# Shaping an antibody interface against a DUF2521 protein

A glutamate on a helix of the target, a DUF2521 domain-containing protein from Bacillales, lay cradled in hydrogen bonds from the backbone of an antibody loop. Around it, the site mixed further acidic side chains with aromatic and aliphatic patches. The binder was an antibody Fv, numbered here sequentially along each chain. All structures were computer models, and all effects on binding were predicted from them rather than measured.

Target: MGIVMDFREKQRHKQLDSERRALQDLSFTKIEESVHSYFDQYLALVPAAGATGKEMCAEYALESFLLGSSMGRFGFYGEEMGKAFERSKIEFYALLDDFFDFWLFWGSDQESLSELQDVCRKYLYSWWTEGFNASLKRWRLKLH

Starting design: VH: QVQLQESGPGLVKPSQTLSLTCSFSGFSYSVSVMSFGWIRQPSGKGLEWLAYIYSFGNELYNPSLKSRLTISKDTSKNQVSLKITSVTAADTAVYFCARRRVGKLDYWGQGTLVTVSS VL: DIQMTQSTSSLSASVGDRVTITCRASQRIKNYLAWYQQKPGKAVKLLIYYASSLQSGVPSRFSGSGSGTDYTLTISSLQQEDFATYFCQQYSFPSYTFGQGTKLEIK

This is the structural model for those sequences.
């Protein structure tokens, strides 16, 4: 009981430490600029979601960044970024589906739905890439 | 290591304002990029969400309590606060703060008991 | 608001039993459902999110399932440390509500 529970608690603490280190690389200003770049026209169409819409975009950027950051070690060990992405593909598309459901909740216009879904995918992938590259750089500096 | 610690008055008289603070450790950056919630549990009862505060500082309140609640972040102290005005015996509960990640609450404090009594 | 109902408030079981705890939403929630474990004197612990995803550090004997309005938490082989109160929570924006809890007790 004690040793098994201590091991599981140590695993949780290691994940917390990894998350904390990844978050040090994250710029709040950069997230805000990215939200404006990708979503200003869509947020204008749903004024009731305004500030809350911006918050949700930032939350999903954070999640995608952390997912990408978790794959950086594979890049350090020689995997191409595309191959490392495949390791997280199921989680990435689940995140995309959740993010797109937010926009559907606010009643986005039907004619723009496929375009908006692609914008959501590109936005999340850009943050996945940021997290991957930041983590890869940290691995390289710490080991070299 | 992220740690959350609630701090409150323990005992509050009816009609007063209850003030709660949640302190964070293990971060080298401001709570301004984090999202948090306050949840309470009356003795022998279930959990009741009270308020969430988002990364950019926007607030969401439980509609049944909204007129009495204020949540805020203090970035200079790495703290999140909750105030409840005009308390009654019904506000006696253990109060928890928690980190919010896309709606789910992945790290909780241990809670602080607040008793509303004459 | 979306109301969450845990029809069983208390459940008795023995170590080694397979235990299922249920949670029903008043309307469809697209798998935005979490399960929490509460023990006296300890911080509440997230077990399951997105209906079926296991939180890091949680034993694999815990699993979640369901969709739409009906969701379950299953403990495949109950251990002594699993006696606790279990809460479901729906987190479909903008509503964030908990079930009333199911206390799992030793038989």
């Amino acid at each position: 009981m004690g040793i098994v529970m201590d091991f599981r608690e140590k695993q949780r603490h290691k994940q917390l430490d990894s998350e904390r280190r990844a978050l040090q690389d994250l710029s709040f200003t950069k997230i805000e600029e990215s939200v404006h770049s990708y979503f200003d026209q869509y947020l204008a169409l749903v004024p009731a979601a305004g500030a809350t819409g911006k918050e949700m975009c930032a939350e999903y950027a954070l999640e995608s960044f952390l997912l990408g950051s978790s794959m950086g070690r594979f890049g350090f060990y020689g995997e191409e970024m595309g191959k490392a992405f495949e390791r997280s593909k199921i989680e990435f598309y689940a995140l995309l589906d959740d993010f797109f459901d937010f926009w559907l909740f606010w009643g986005s216009d039907q004619e723009s739905l496929s375009e908006l879904q692609d914008v959501c995918r590109k936005y999340l992938y850009s943050w996945w890439t940021e997290g991957f590259n930041a983590s890869l750089k940290r691995w390289r500096l710490k080991l070299h | 290591q992220v740690q959350l610690q609630e701090s409150g008055p323990g005992l509050v008289k009816p009609s007063q304002t209850l003030s709660l603070t949640c302190s964070f450790s293990g971060f080298s950056y401001s709570v301004s990029v984090m999202s948090f919630g306050w949840i309470r549990q009356p003795s022998g009862k279930g959990l009741e969400w009270l308020a969430y505060i988002y990364s950019f500082g926007n607030e969401l309140y439980n509609p049944s309590l909204k007129s009495r609640l204020t949540i805020s972040k203090d970035t200079s102290k790495n703290q999140v606060s909750l105030k409840i005005t005009s308390v009654t015996a019904a506000d006696t509960a253990v109060y928890f703060c928690a980190r919010r990640r896309v709606g789910k609450l992945d790290y909780w404090g241990q809670g602080t008991l607040v008793t509303v009594s004459s | 608001d979306i109301q969450m109902t845990q029809s069983t408030s208390s459940l008795s079981a023995s170590v080694g039993d397979r235990v299922t705890i249920t949670c029903r939403a008043s309307q469809r929630i697209k798998n935005y459902l979490a399960w929490y474990q509460q023990k006296p004197g300890k911080a509440v612990k997230l077990l399951i999110y997105y209906a079926s995803s296991l939180q890091s550090g949680v034993p694999s004997r815990f699993s979640g399932s369901g969709s739409g309005t009906d969701y379950t938490l299953t403990i495949s082989s109950l251990q002594q440390e699993d006696f606790a109160t279990y809460f479901c929570q729906q987190y479909s924006f903008p509503s964030y509500t908990f079930g009333q809890g199911t206390k799992l007790e030793i038989k």

The glutamate was target E55, and the loop was CDR-H2. CDR-H3 arginines paired with target E19, E59 and E63, while the light chain covered the stretch from target D98 to W106. The starting design served as the initial running best.

## Design 1: heavy-chain R100Y/V102K

Predicted affinity decreased with R100Y/V102K in CDR-H3. R100 had formed a salt bridge with target E59, and V102 had rested against target Y60 and E63. The variant could not be placed reliably, and either substitution may have been responsible.

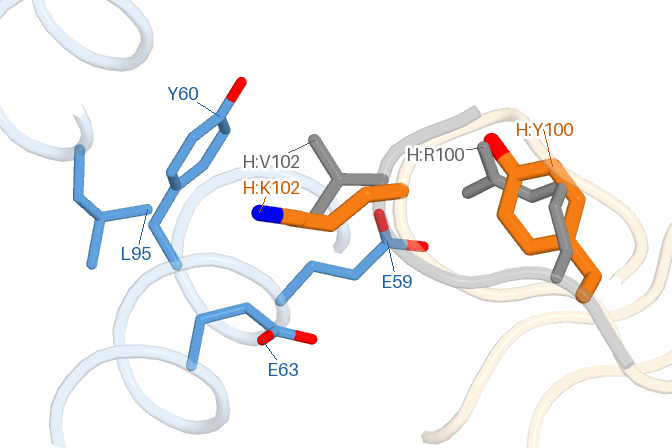
Heavy-chain R100Y/V102K is shown near target E59, Y60 and E63, with old side chains gray, new ones orange and target residues blue. Throughout, dashed lines are the polar contacts of just the one model drawn; the description keeps to bonds found in a majority of the models.

## Design 2: heavy-chain V33Y/Y107R

V33Y/Y107R left the prediction about level. In CDR-H1, Y33 kept valine's contact with target F28, reached S27 and hydrogen-bonded to the target backbone at L26 and F28. In CDR-H3, R107 only grazed target L16, whereas tyrosine had lain against R12 and L16. The pair was not kept.

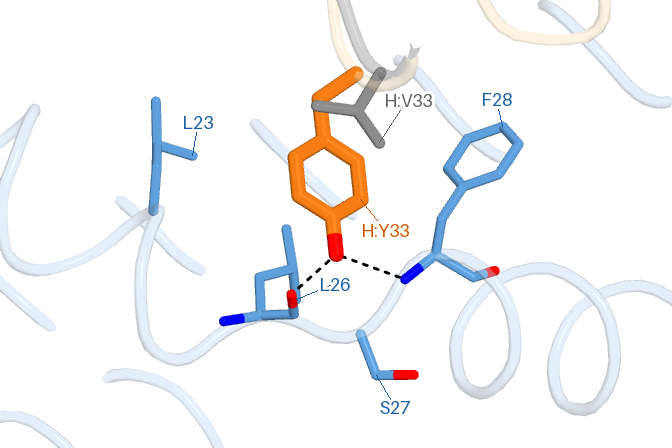
Heavy-chain V33Y is shown with target L26, S27 and F28.

## Design 3: heavy-chain Y54Q/F56E/R100K

Y54Q/F56E/R100K brought a large predicted loss. In CDR-H2, Y54 had contacted target E55 and E59, and F56 had nestled among target F28, E32, K54, E55 and A58. R100 had paired with target E59. No dependable pose emerged, but exchanging a hydrophobic ring for a carboxylate amid glutamates plausibly contributed.

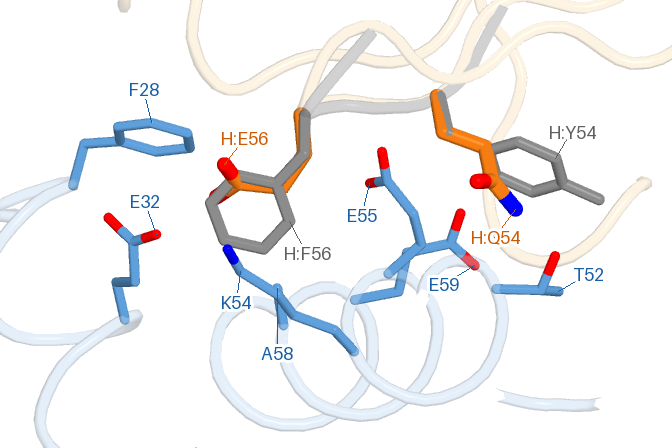
Heavy-chain Y54Q/F56E is overlaid on the earlier pose near target F28, E32, E55 and E59.

## Design 4: heavy-chain Y29L/Y54S, light-chain K30M

Heavy-chain Y29L/Y54S with light-chain K30M came out far behind in the prediction. It removed Y29's ring from target L23, Y54's ring from target E55 and E59, and K30's salt bridge with target D101. The new arrangement was uncertain, and the individual costs could not be separated.

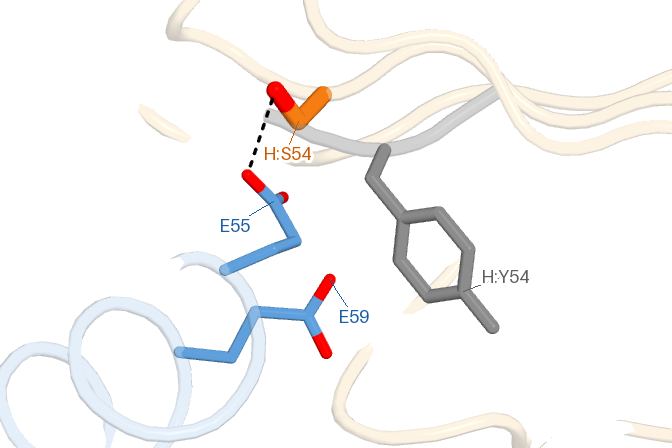
Heavy-chain Y54S appears beside target E55 and E59.

## Design 5: light-chain F93R

F93R alone sharply decreased predicted affinity. This CDR-L3 phenylalanine had fitted against target T52, F102, F105 and W106. Arginine's placement was unresolved, but a flexible, charged side chain probably suited that largely aromatic patch less well than a nonpolar ring.

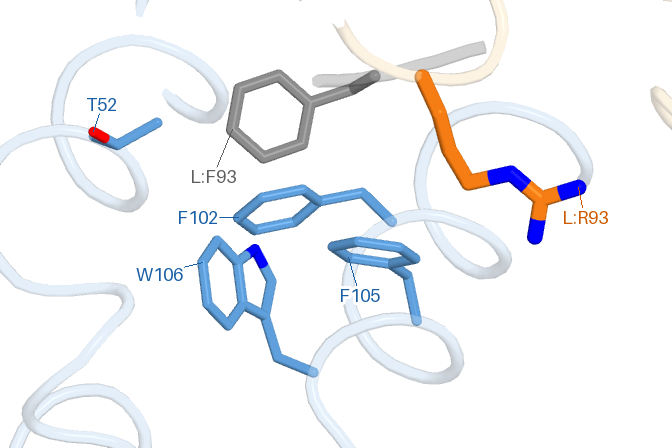
Light-chain F93R is overlaid on the earlier pose among target T52, F102, F105 and W106.

## Design 6: heavy-chain V33Y

By itself, V33Y made no appreciable predicted difference. Tyrosine met target F28 as valine had, and heavy-chain S28 gained contact with target R20. The position apparently tolerated extra bulk without rewarding it, and valine stayed.

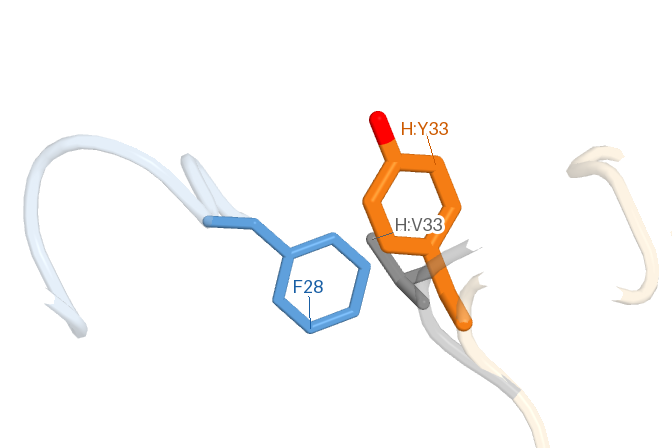
Heavy-chain V33Y appears beside target F28.

## Design 7: heavy-chain Y54K/R101K, light-chain F93V

A large predicted loss followed heavy-chain Y54K/R101K with light-chain F93V. The original residues had engaged different parts of the target: Y54 at E55 and E59, R101 at E19 and E63, and F93 at the aromatic patch. The model offered no trustworthy replacement contacts, and no single substitution could be blamed.

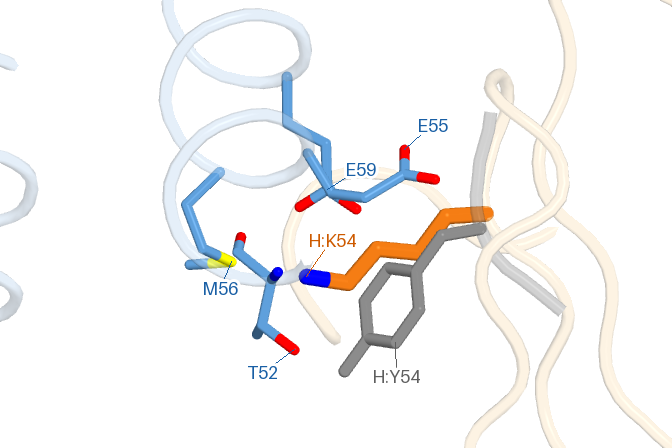
Heavy-chain Y54K is overlaid on the earlier pose near target T52, E55 and E59.

## Design 8: heavy-chain R101K

R101K on its own fell far behind in the prediction. Arginine had bridged target E19 and E63, whereas the lysine variant had no well-defined pose. Both residues are positive, so the result suggested a need for arginine's longer reach and broad guanidinium group, which can share hydrogen bonds between carboxylates.

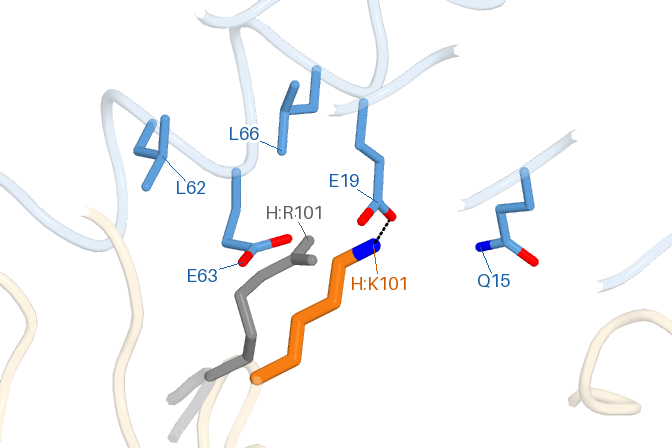
Heavy-chain R101K is shown with target Q15, E19, L62, E63 and L66.

## Design 9: heavy-chain G57H, light-chain F93Y

Predicted affinity decreased steeply with heavy-chain G57H and light-chain F93Y. The G57 backbone had hydrogen-bonded to target E55, and F93 had occupied the aromatic patch. Histidine may have distorted the loop, or tyrosine's hydroxyl may have fitted poorly, but the modelled complex was too uncertain to tell.

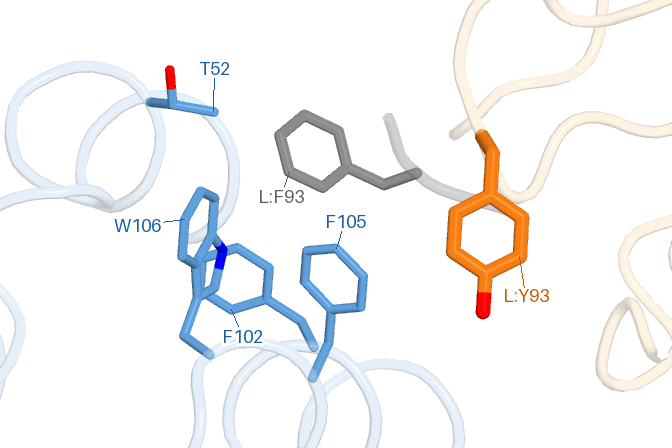
Light-chain F93Y is overlaid on the earlier pose near target F102, F105 and W106.

## Design 10: light-chain P94M

P94M in CDR-L3 was roughly neutral in the prediction. Proline had touched target F105, while methionine reached T52 and W106. Light-chain F93 lost those same partners, and light-chain Y50 lost its hydrogen bond to target D98. Contacts seemed merely to have been redistributed, and the start remained the running best.

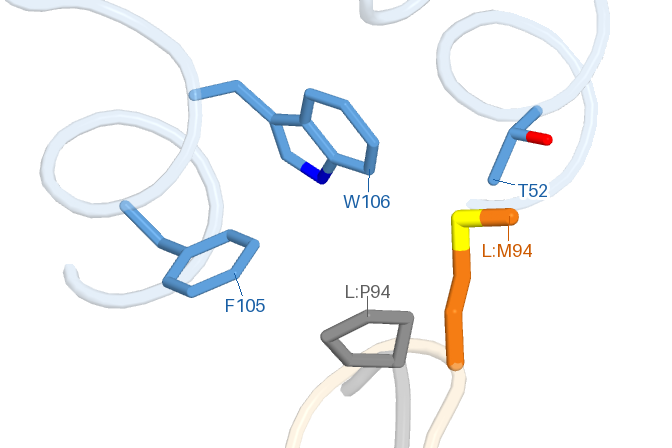
Light-chain P94M appears with target T52, F105 and W106.

## Design 11: heavy-chain V102I

V102I increased predicted affinity and became the running best. Like valine, isoleucine leaned on target Y60 and E63, while light-chain K30 lost its packing against target D101. The extra carbon may have filled space more snugly, although the contacts did not explain the gain.

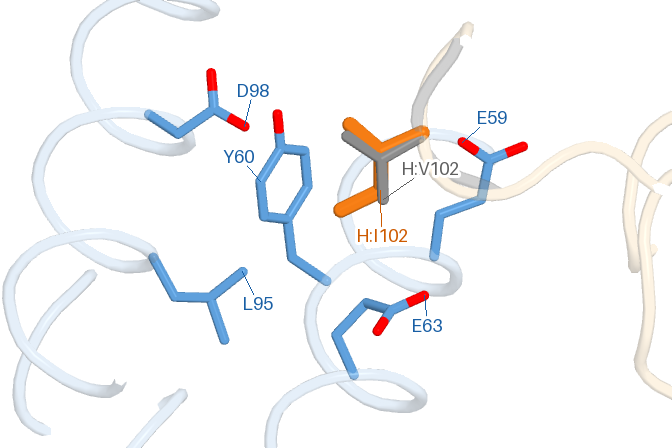
Heavy-chain V102I is shown with target E59, Y60 and E63.

## Design 12: heavy-chain G26L

G26L in CDR-H1 came out ahead in the prediction and was carried forward. Glycine had skimmed target R20, and leucine only brushed L16 and R20. Elsewhere, heavy-chain I102 reached target E59 and light-chain K30 settled back against target D101, so the benefit may have been indirect.

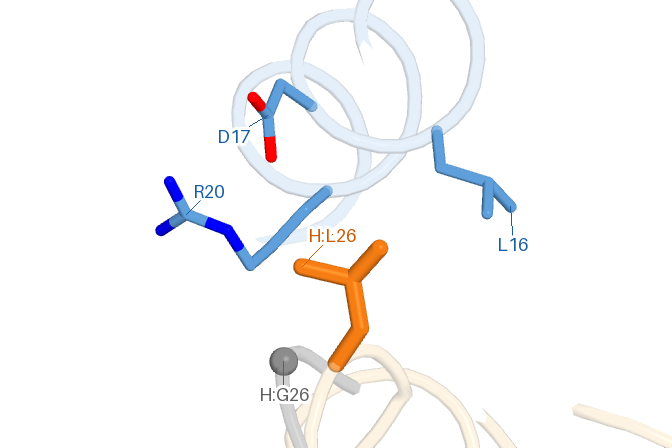
Heavy-chain G26L appears near target L16, D17 and R20.

## Design 13: heavy-chain S30D

Predicted affinity was essentially unchanged by S30D, which was not kept. This CDR-H1 serine had made only glancing contact with target L23, and aspartate found no consistent partner. The added charge probably lay too far from the target to matter.

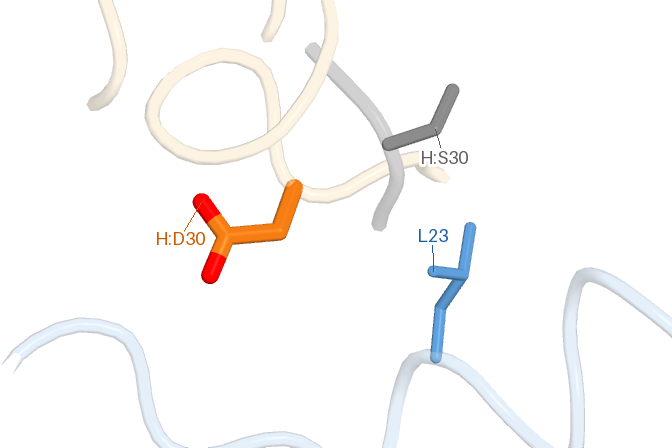
Heavy-chain S30D is shown with target L23.

## Design 14: heavy-chain S28Y/S55L, light-chain Y32H

Heavy-chain S28Y/S55L with light-chain Y32H gave a predicted gain, and all three entered the running best. L55 preserved serine's backbone hydrogen bond to target E55 and its contact with F28, while extending to target A58 and E59. Neither residue at position 28 engaged the target steadily.

In CDR-L1, Y32 had hydrogen-bonded to target D98 and D101. H32 instead bonded to the side chain and backbone of D98 and lay against target D101 and F102. Heavy-chain Y54 gained contact with target T52 and light-chain Y50 with target D98, while light-chain F93 and P94 left target F105. Leucine's broader packing plausibly helped, but its contribution was not isolated.

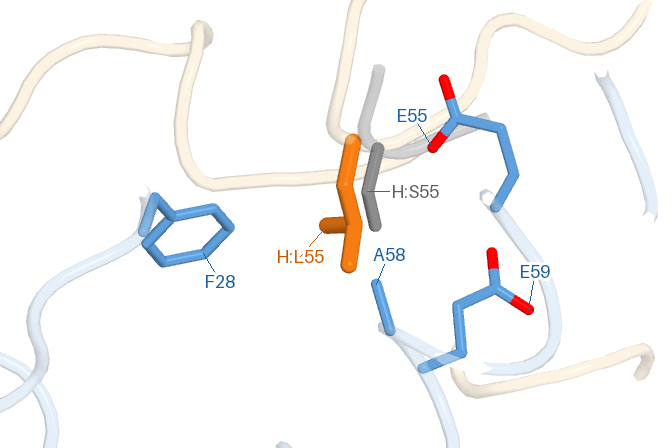
Heavy-chain S55L appears among target F28, E55, A58 and E59.

## Design 15: heavy-chain I102V, light-chain H32Y/F93R

Heavy-chain I102V with light-chain H32Y/F93R came out behind in the prediction and was set aside. V102 no longer reached target E59, and Y32 retained only a hydrogen bond to target D98. R93 met target F105 and W106, where phenylalanine had met A49, T52 and W106. The loss agreed with designs 5 and 11, although it could not be apportioned.

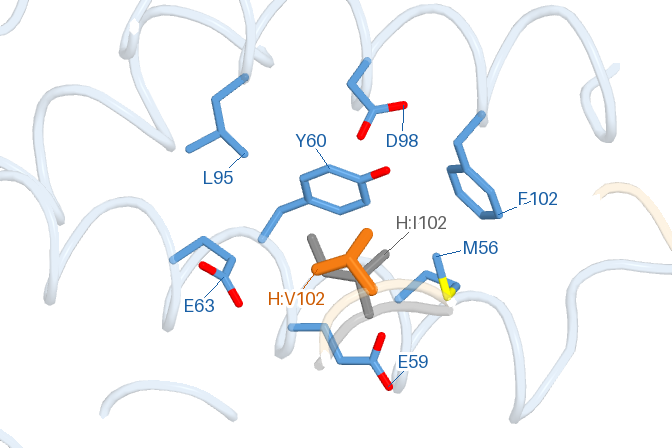
Heavy-chain I102V is shown near target E59, Y60 and E63.

## Design 16: heavy-chain Y29F/F56L

With Y29F/F56L, predicted affinity increased, and both substitutions were kept. The ring at position 29 shifted from target R20 to L16, and neighbouring heavy-chain Y28 now contacted target H13 and L16, hydrogen-bonding to H13. L56 lost target K54 but kept phenylalanine's other contacts, including the backbone bond to E55. A better-seated CDR-H1 may explain the gain, though neither substitution was tested alone.

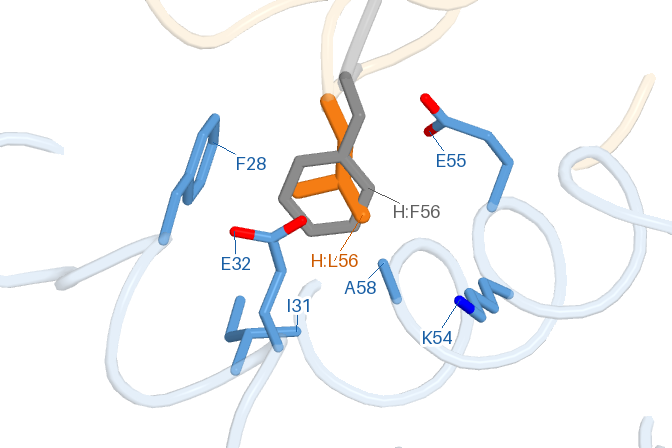
Heavy-chain F56L appears with target F28, E32, E55 and A58.

## The resulting Fv

Design 16 was the best overall and came out far ahead of the start in the prediction. It carried heavy-chain G26L/S28Y/Y29F/S55L/F56L/V102I and light-chain Y32H, and its interface was modelled with confidence.

Final design: VH: QVQLQESGPGLVKPSQTLSLTCSFSLFYFSVSVMSFGWIRQPSGKGLEWLAYIYLLGNELYNPSLKSRLTISKDTSKNQVSLKITSVTAADTAVYFCARRRIGKLDYWGQGTLVTVSS VL: DIQMTQSTSSLSASVGDRVTITCRASQRIKNHLAWYQQKPGKAVKLLIYYASSLQSGVPSRFSGSGSGTDYTLTISSLQQEDFATYFCQQYSFPSYTFGQGTKLEIK

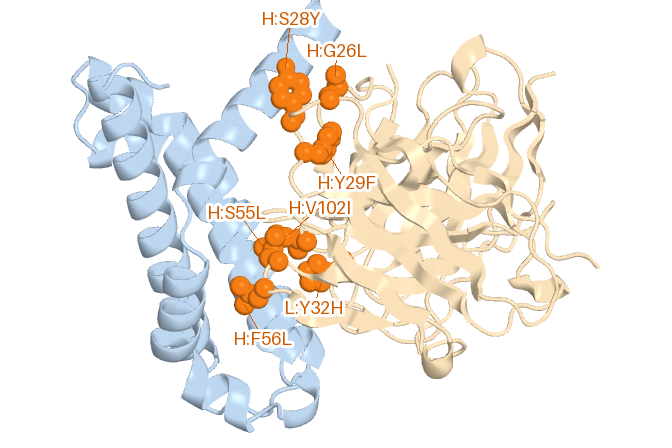
The final complex shows the target in pale blue, the binder in pale orange and side chains that differ from the start as orange spheres.

## What this target wants from a binder

The predictions favored positive charge facing the target's glutamates, with hydrophobic packing alongside. Heavy-chain R99, R100 and R101 supplied the charge, and the evidence was clearest for arginine at 101. Isoleucine was preferred to valine at heavy-chain 102, and light-chain 93 favored phenylalanine against the target's aromatic patch.

The best-predicted CDR-H2 held target E55 through its backbone, retaining Y54, G57 and N58 and presenting leucines at 55 and 56 to target F28. Leucine was also favored at heavy-chain 26. Support for heavy-chain Y28, F29, L55 and L56 and light-chain H32 came only from combinations.

The predictions argued most directly against lysine at heavy-chain 101 and arginine at light-chain 93. Designs that replaced heavy-chain Y54, G57 or R100, or put glutamate at 56, also fell behind, though always with other substitutions present.